Client: The target is a bacterial STAS/SEC14 domain-containing protein, with this sequence: MTLQAHGHFKMQRQGQVLICQPSGPFNLMGAMAYESAFSQQFAQLRDAPWGIVEVATEFEAAGPEVLARFRRQFGWCAANGCAFLAVVLAGSFKQYLADQIFHDLPFQEVRYFGQTDEALHWLKQQLAAKQA

The starting design is a 66-residue minibinder: FPEYDAFRAAIGEPLESFKEYVRRDAVVEAAKGDPAAAKRKAERLIREVEQDLNVSTSTFLRESLQ

Backbone model:
């Protein structure tokens, strides 16, 4: 018995930066697919500090079980070399959901942006400074 | 549609939690100066989120019917 996955995403790596673009509403099967994509990218990231740009502008909603699953996944990233998280979003509810996911996770720094290009620029600067 | 019903029920929890958060913040902000403005802002934020979640619910239903 397999439930349909809801929630779509694009994920691409630029050096030590992982750019993630979730969209739509997510159920648990969708979150599991998202989690699997992180695992596939980690082989290329694991040997140096890395960062995530989470472009959540098209993310719509998820229930508490899915939010907890996302929190566990990002917590794993922070524990496995992901030093910086840049989150791109707008609106009070999306910010509230993001806080439910990311609060107190052990990233070196989490920062919120309204635009993807600003987030990417910041994150690349942080990674460059960390190597200095 | 049990999967759709489960999704609708599940997003109700963060929505109600968010509404409570916004209403409590409005009480704190009202104590600082302008209670009518604080209340209008809270009502606007809640209305906007409810509209957005109706869209997400519709997206979920359409995907479930495919």
């Amino acid at each position: 018995m397999t439930l349909q996955a809801h929630g779509h995403f694009k994920m691409q790596r630029q050096g030590q930066v992982l750019i993630c673009q979730p969209s739509g509403p997510f159920n648990l099967m969708g979150a599991m697919a998202y989690e699997s994509a992180f695992s596939q990218q980690f082989a290329q990231l694991r040997d140096a500090p890395w960062g995530i740009v989470e472009v959540a502008t098209e993310f719509e909603a998820a229930g508490p079980e899915v939010l907890a699953r996302f929190r566990r996944q990002f917590g794993w990233c922070a524990a496995n070399g992901c030093a910086f998280l840049a989150v791109v979003l707008a609106g009070s509810f999306k910010q509230y959901l993001a806080d439910q996911i990311f609060h107190d996770l052990p990233f070196q720094e989490v920062r919120y942006f309204g635009q993807t290009d600003e987030a990417l620029h910041w994150l690349k600067q942080q990674l460059a400074a960390k190597q200095a | 549609f049990p999967e759709y019903d489960a999704f609708r029920a599940a997003i109700g929890e963060p929505l109600e939690s968010f509404k409570e958060y916004v209403r409590r913040d409005a009480v704190v902000e009202a104590a600082k100066g302008d209670p009518a403005a604080a209340k209008r802002k809270a009502e606007r934020l809640i209305r906007e989120v409810e509209q957005d979640l109706n869209v997400s619910t519709s997206t979920f239903l359409r995907e479930s019917l495919q």

Where does it sit?

Consultant: Its two helices cover target helix residues including Pro64, Phe93 and Tyr96, along with loops carrying His6, Pro25 and Glu60. All structures and outcomes here are predictions, with no experimental measurements behind them.

Client: Could changing binder glutamate 13 to leucine and leucine 45 to phenylalanine give a tighter hold? The originals rest against target Pro64 and Ser92, respectively.

Consultant: No, the predicted hold is far looser. No reliable pose emerges, so contacts can't show which substitution is responsible. The starting design remains the incumbent, the best so far.

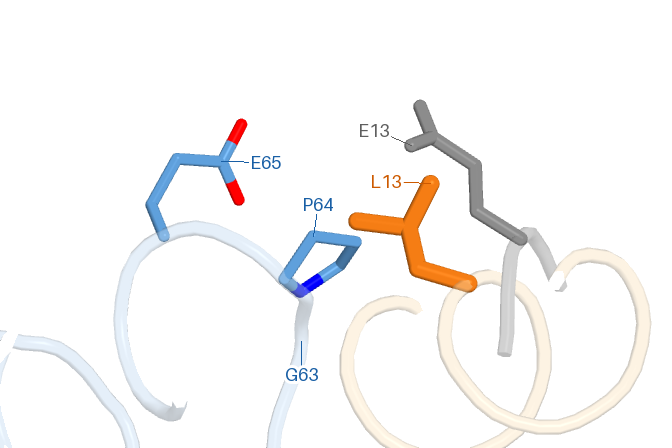
Glutamate 13 to leucine near target Pro64, with the old side chain gray, the new one orange and target residues blue. Each close-up shows one of several predicted models, with close polar atoms joined by dashes; only those that persist from model to model count as bonds in the text.

Client: Is phenylalanine 18 to tryptophan, with serine 64 to aspartate, better, worse or a tie? Binder Phe18 touches target Ser92, Phe93 and Tyr96, and binder Ser64 hydrogen-bonds to target His6.

Consultant: Far worse, as modelled, with no dependable placement. The larger ring may crowd its patch, or aspartate may upset the histidine contact; the effects can't be separated.

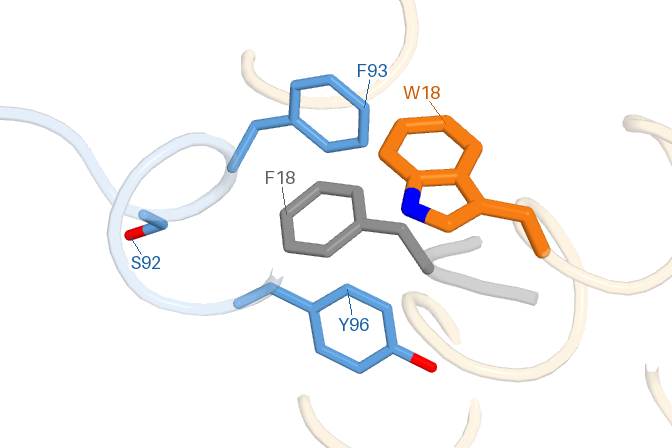
Phenylalanine 18 to tryptophan, overlaid on the earlier pose, with target Ser92, Phe93 and Tyr96.

Client: What's the effect of leucine 53 to valine, where the binder's second helix meets target Phe93?

Consultant: Positive, and the predicted gain is large. Valine keeps that contact, while binder Ile11 gains target Ala61 and binder Thr59 hydrogen-bonds to target Glu60. The shorter side chain probably lets the helices settle closer. This variant becomes the incumbent.

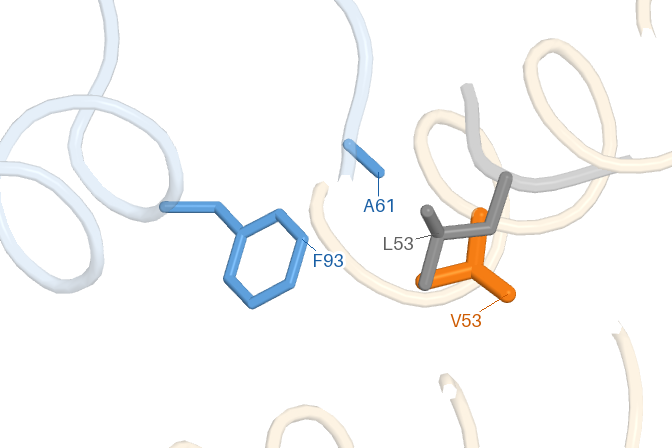
Leucine 53 to valine beside target Ala61 and Phe93.

Client: Does proline 14 to glutamate reduce the hold? This first-helix proline lies against target Pro64.

Consultant: No, the computed hold is about the same. Glutamate touches target Gly63, Pro64, Leu67 and Leu97 and hydrogen-bonds to Gln100. The cost of partly burying a charge may offset those additions. The incumbent keeps proline.

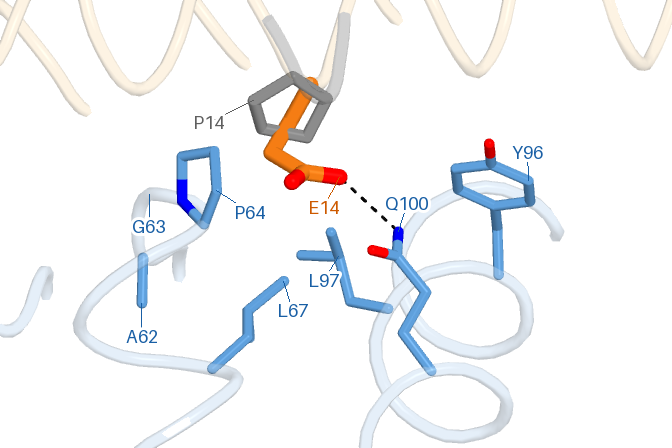
Proline 14 to glutamate among target Pro64, Leu67, Leu97 and Gln100.

Client: Could glutamate 13 to valine plus serine 56 to asparagine tighten the hold? Binder Glu13 touches target Pro64, while binder Ser56 only grazes target Pro25, Glu60 and Ala61.

Consultant: No, a looser hold is predicted. Valine retains target Pro64, and asparagine meets target Glu60 and Ala61, hydrogen-bonding to the former, but binder Phe60 loses target Asn27. The second helix may shift, though neither substitution can be blamed alone.

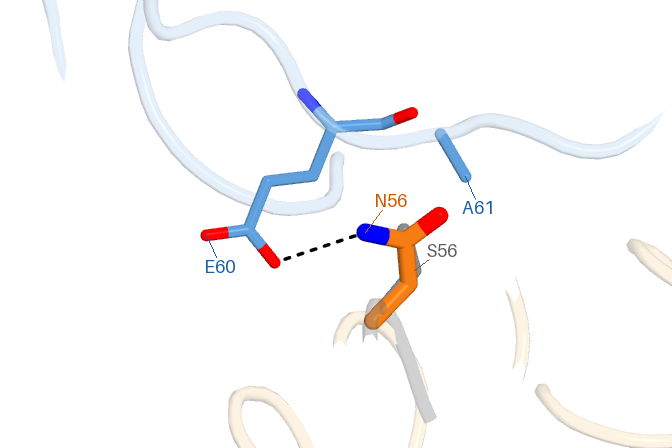
Serine 56 to asparagine beside target Glu60 and Ala61.

Client: How would you tag leucine 45 to valine with valine 53 to alanine: better, worse or tie? Binder Leu45 now just brushes target Ser92, and binder Val53 leans on target Phe93.

Consultant: Worse by a wide margin in the prediction, with no convincing pose. Trimming both may remove too much nonpolar surface, so both are dropped.

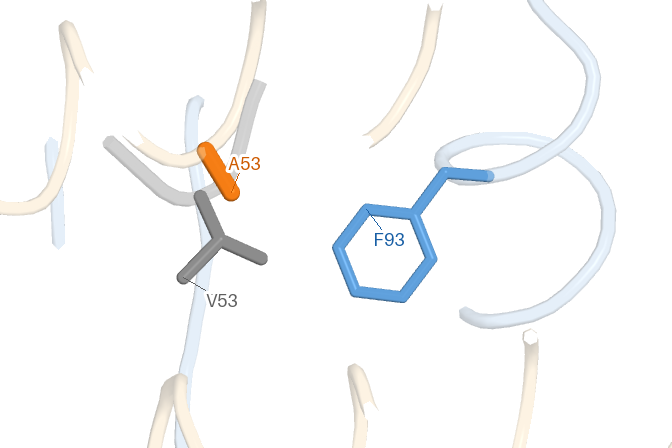
Valine 53 to alanine, overlaid on the earlier pose, beside target Phe93.

Client: What's the effect of valine 49 to isoleucine? This binder valine also contacts target Phe93.

Consultant: Strongly negative, as computed, leaving the binder's placement uncertain. Isoleucine adds just one carbon, which suggests there is little spare room by that ring.

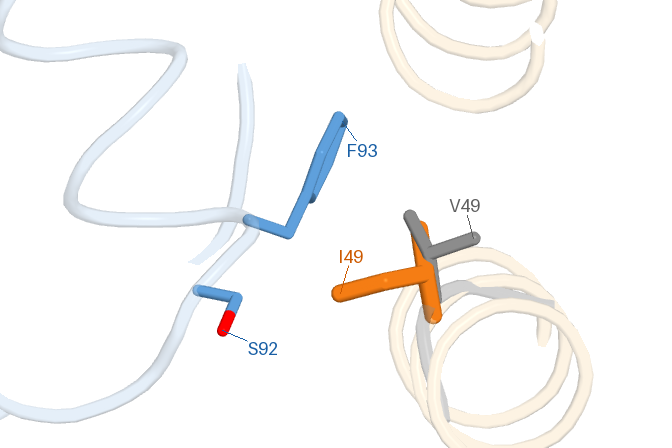
Valine 49 to isoleucine near target Ser92 and Phe93.

Client: Does tyrosine 21 to arginine weaken the hold? The binder's tyrosine sits against target Tyr96.

Consultant: No, the expected hold hardly changes. Arginine lies against the same ring, so its long chain and flat charged end may be an adequate stand-in. The incumbent keeps tyrosine.

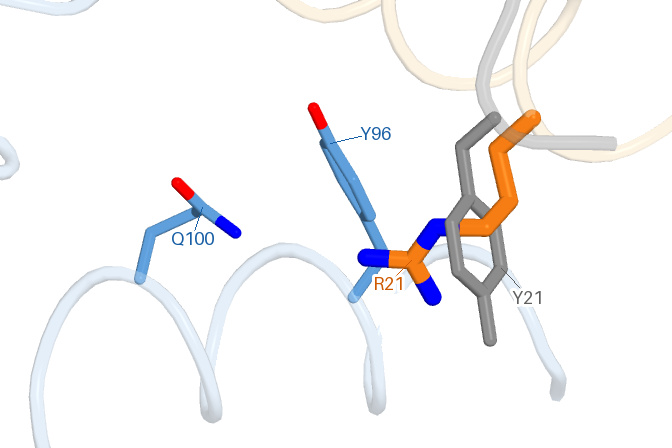
Tyrosine 21 to arginine with target Tyr96 and Gln100.

Client: Could serine 56 to alanine give a tighter hold? That binder serine still only skims target Pro25, Glu60 and Ala61.

Consultant: Yes, a tighter hold is predicted. Alanine nestles against target Glu60. It favors a helix and has no hydroxyl to strip of water, either of which may help. Ala56 joins the incumbent.

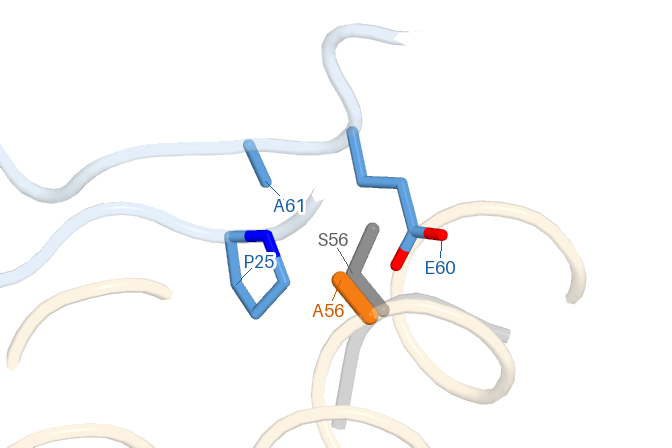
Serine 56 to alanine by target Pro25, Glu60 and Ala61.

Client: Better, worse or tie for proline 14 to glutamate with serine 17 to glycine? The binder's proline touches target Pro64, and its serine contacts and hydrogen-bonds to target Tyr96.

Consultant: Better, by prediction, and both carry forward. Glutamate reaches target Gly63, Pro64, Leu67, Phe93 and Leu97 and hydrogen-bonds to Gln100. The backbones of binder Gly17 and Phe18 hydrogen-bond to target Tyr96, although binder Glu63 loses its bond to target His8. Glutamate alone ties in an earlier variant, so glycine may let the target's tyrosine come closer, but no variant isolates it.

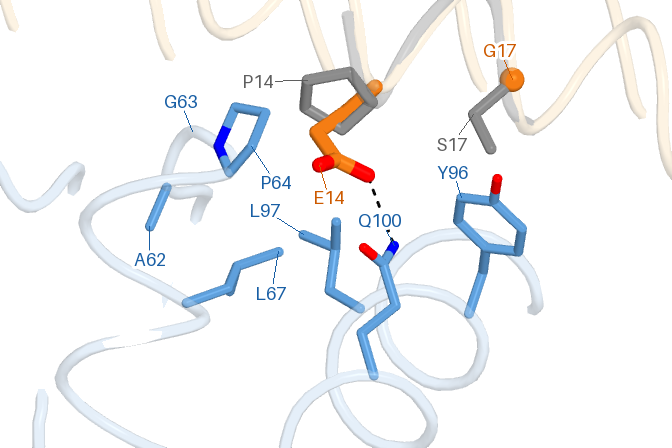
Proline 14 to glutamate and serine 17 to glycine, with target Pro64, Tyr96 and Gln100.

Client: What does phenylalanine 60 to histidine do? The binder's ring rests on target His6 and Pro25.

Consultant: Negative, with a large predicted loss and no trustworthy pose. Histidine is smaller and more polar, probably a poor match for the proline's nonpolar ring.

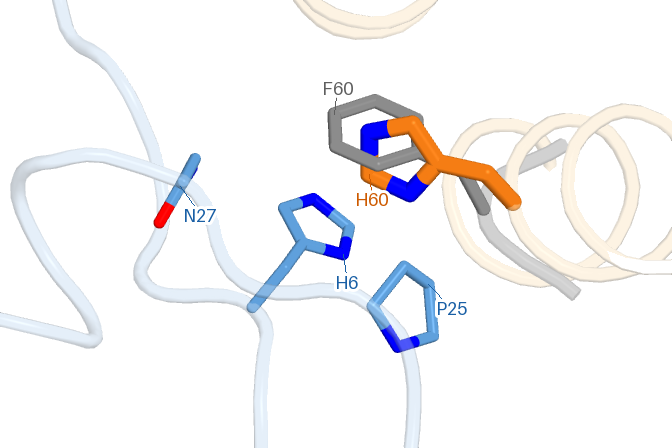
Phenylalanine 60 to histidine near target His6, Pro25 and Asn27.

Client: Does phenylalanine 18 to leucine reduce the hold? The binder's side chain spans target Ser92, Phe93 and Tyr96.

Consultant: Yes, the modelled hold falls sharply, and no clear pose remains. Leucine is also nonpolar, so the patch seems to need the flat aromatic shape as well.

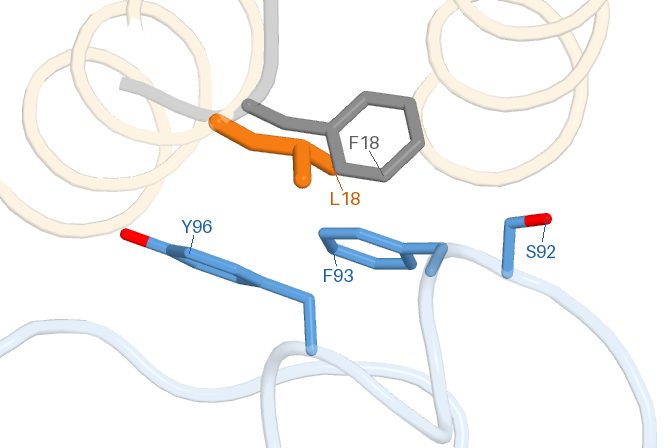
Phenylalanine 18 to leucine with target Ser92, Phe93 and Tyr96.

Client: Could glutamate 14 to leucine tighten the hold? Binder Glu14 bridges the target's Pro64 and Phe93 regions and hydrogen-bonds to target Gln100.

Consultant: No, the predicted hold is looser. Leucine keeps target Gly63, Pro64 and Leu67 but loses Phe93, Leu97 and the hydrogen bond. Binder Phe18 also loses target Phe93. Leucine's forked end may fit this space poorly.

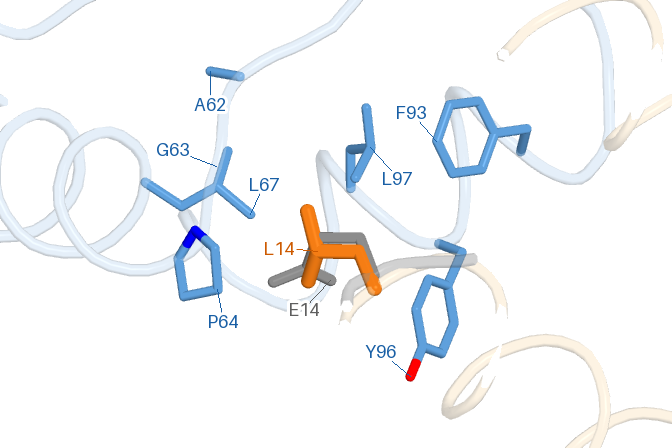
Glutamate 14 to leucine among target Pro64, Leu67, Phe93 and Leu97.

Client: Which tag fits phenylalanine 18 to aspartate: better, worse or tie? Again, the binder's ring lies on target Ser92, Phe93 and Tyr96.

Consultant: Far worse, as computed, without a credible placement. A short, charged side chain probably can't replace a ring against two aromatic residues.

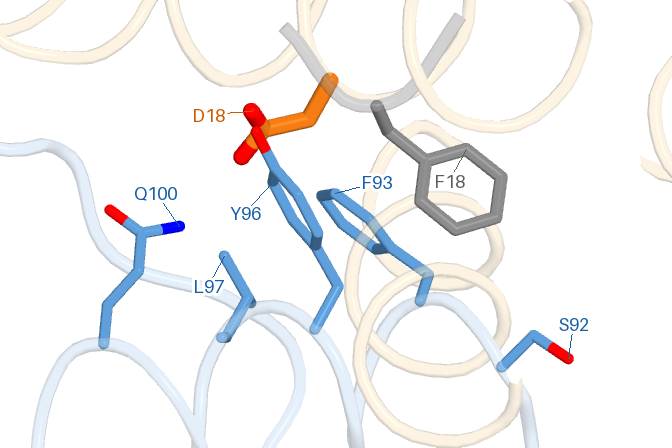
Phenylalanine 18 to aspartate, overlaid on the earlier pose, near target Ser92, Phe93 and Tyr96.

Client: What's the effect of valine 49 to glycine, which removes a binder side chain touching target Phe93?

Consultant: Positive, in the prediction. Glycine scarcely reaches that ring, but binder Leu45 now meets target Ser92 and binder Val55 meets target Glu60. Given isoleucine's poor showing here, less bulk plausibly lets the helix seat more closely. This is the new incumbent.

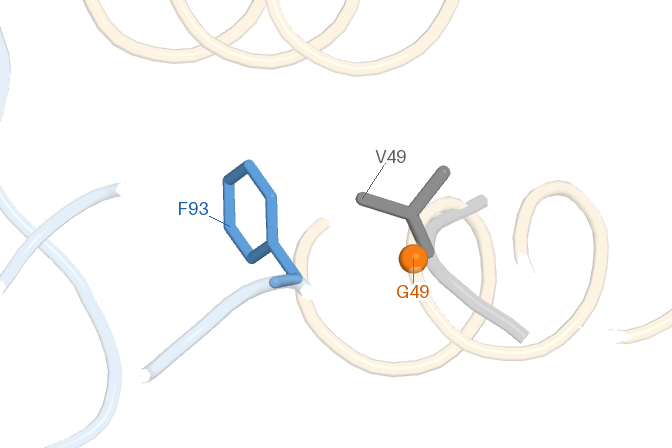
Valine 49 to glycine beside target Phe93.

Client: Does alanine 10 to serine with alanine 56 to tryptophan weaken the hold? Binder Ala10 grazes target Gly63 and Pro64, and binder Ala56 contacts target Glu60.

Consultant: Yes, the expected hold is reduced. Serine stays marginal, while tryptophan reaches target Glu60, Ala61, Phe93 and Leu97. Binder Glu3 trades target Leu3 for a hydrogen bond to target Asn27, and binder Glu13 and Glu14 lose target Pro64 and Leu67, respectively. The big ring may displace the first helix, though serine's share is unknown.

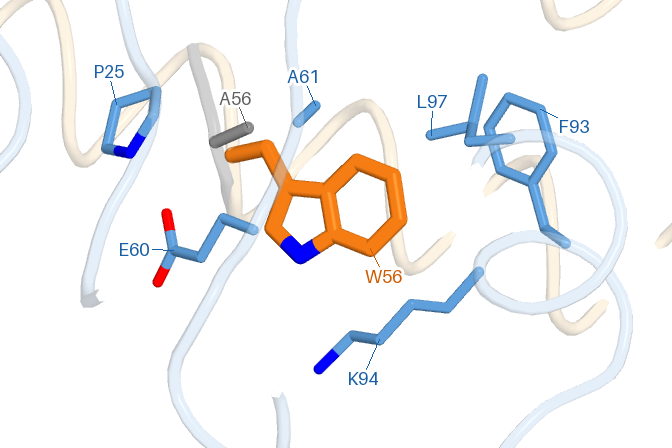
Alanine 56 to tryptophan among target Glu60, Ala61, Phe93 and Leu97.

Client: Could glutamate 14 to valine give a tighter hold? The binder's glutamate still touches target Gly63, Pro64, Leu67, Phe93 and Leu97 and bonds to Gln100.

Consultant: No, the modelled hold stays similar. Valine keeps those target contacts except Leu97 and Gln100, and binder Ile11 loses target Ala62. The hydrogen bond therefore looks dispensable. Unlike leucine, valine retains target Phe93, which may matter more. Glutamate stays.

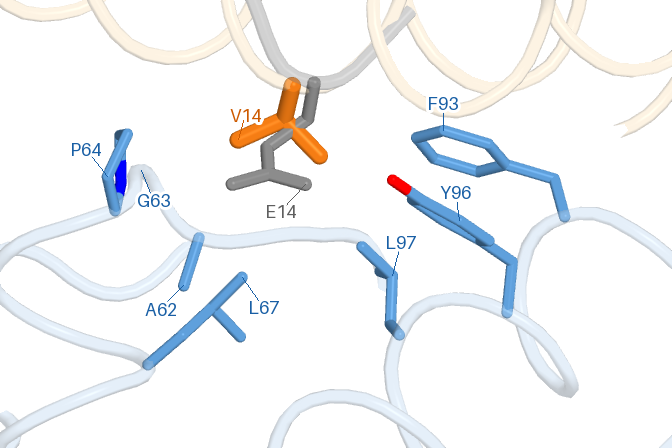
Glutamate 14 to valine near target Pro64, Leu67 and Phe93.

Client: Better, worse or tie for leucine 45 to phenylalanine with alanine 56 to threonine? These binder residues touch target Ser92 and Glu60, respectively.

Consultant: A predicted tie. Phenylalanine keeps target Ser92, while threonine contacts target Glu60 and Ala61 and hydrogen-bonds to the former. Binder Glu13 loses target Pro64, and binder Val55 loses target Glu60. Gains and losses may cancel, and the incumbent stands.

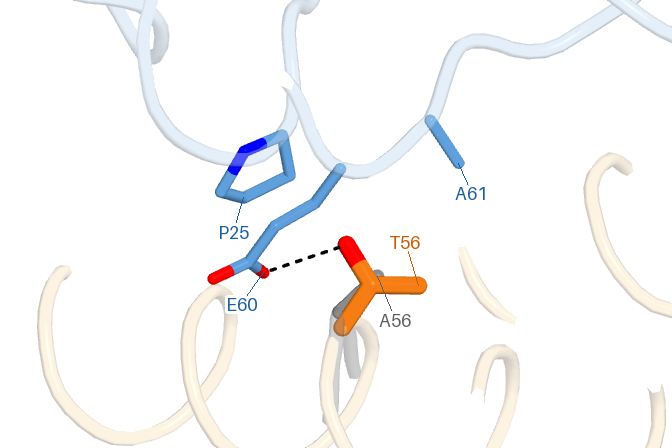
Alanine 56 to threonine by target Pro25, Glu60 and Ala61.

Client: Which design is best overall?

Consultant: The incumbent with Glu14, Gly17, Gly49, Val53 and Ala56, which has a confidently modelled interface and is predicted to bind far better than the start: FPEYDAFRAAIGEELEGFKEYVRRDAVVEAAKGDPAAAKRKAERLIREGEQDVNVATSTFLRESLQ

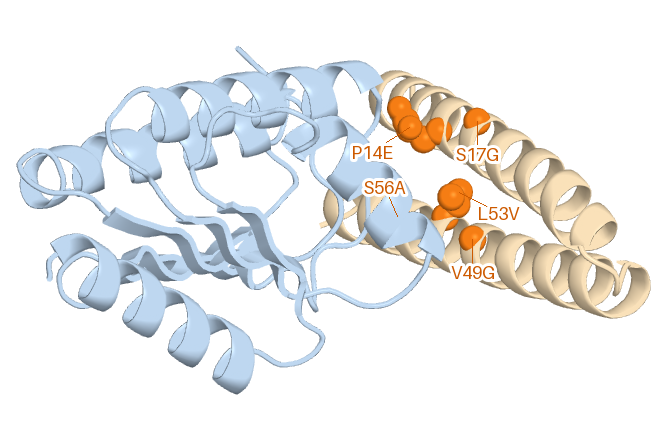
The final complex, with the target pale blue, the binder pale orange and side chains that differ from the start as orange spheres.

Client: What does this target want from a binder?

Consultant: The predictions favor phenylalanine at binder position 18, against target Ser92, Phe93 and Tyr96, and at binder position 60, against target His6 and Pro25. They favor compact residues along the binder's second helix: glycine at 49 and valine at 53 by target Phe93, and alanine at 56 by target Glu60. On the first helix, glutamate or valine suits position 14 alongside glycine at 17, and position 21 accepts tyrosine or arginine. Binder Thr59 supplies a hydrogen bond to target Glu60, as binder Glu63 and Ser64 do to target His6.

The predictions argue against replacing either binder phenylalanine, enlarging position 49 or putting leucine at 14. Less certainly, they disfavor a bulky residue at 56 or trimming 53 to alanine. A close fit across both helices appears to matter more than extra contacts from any one side chain.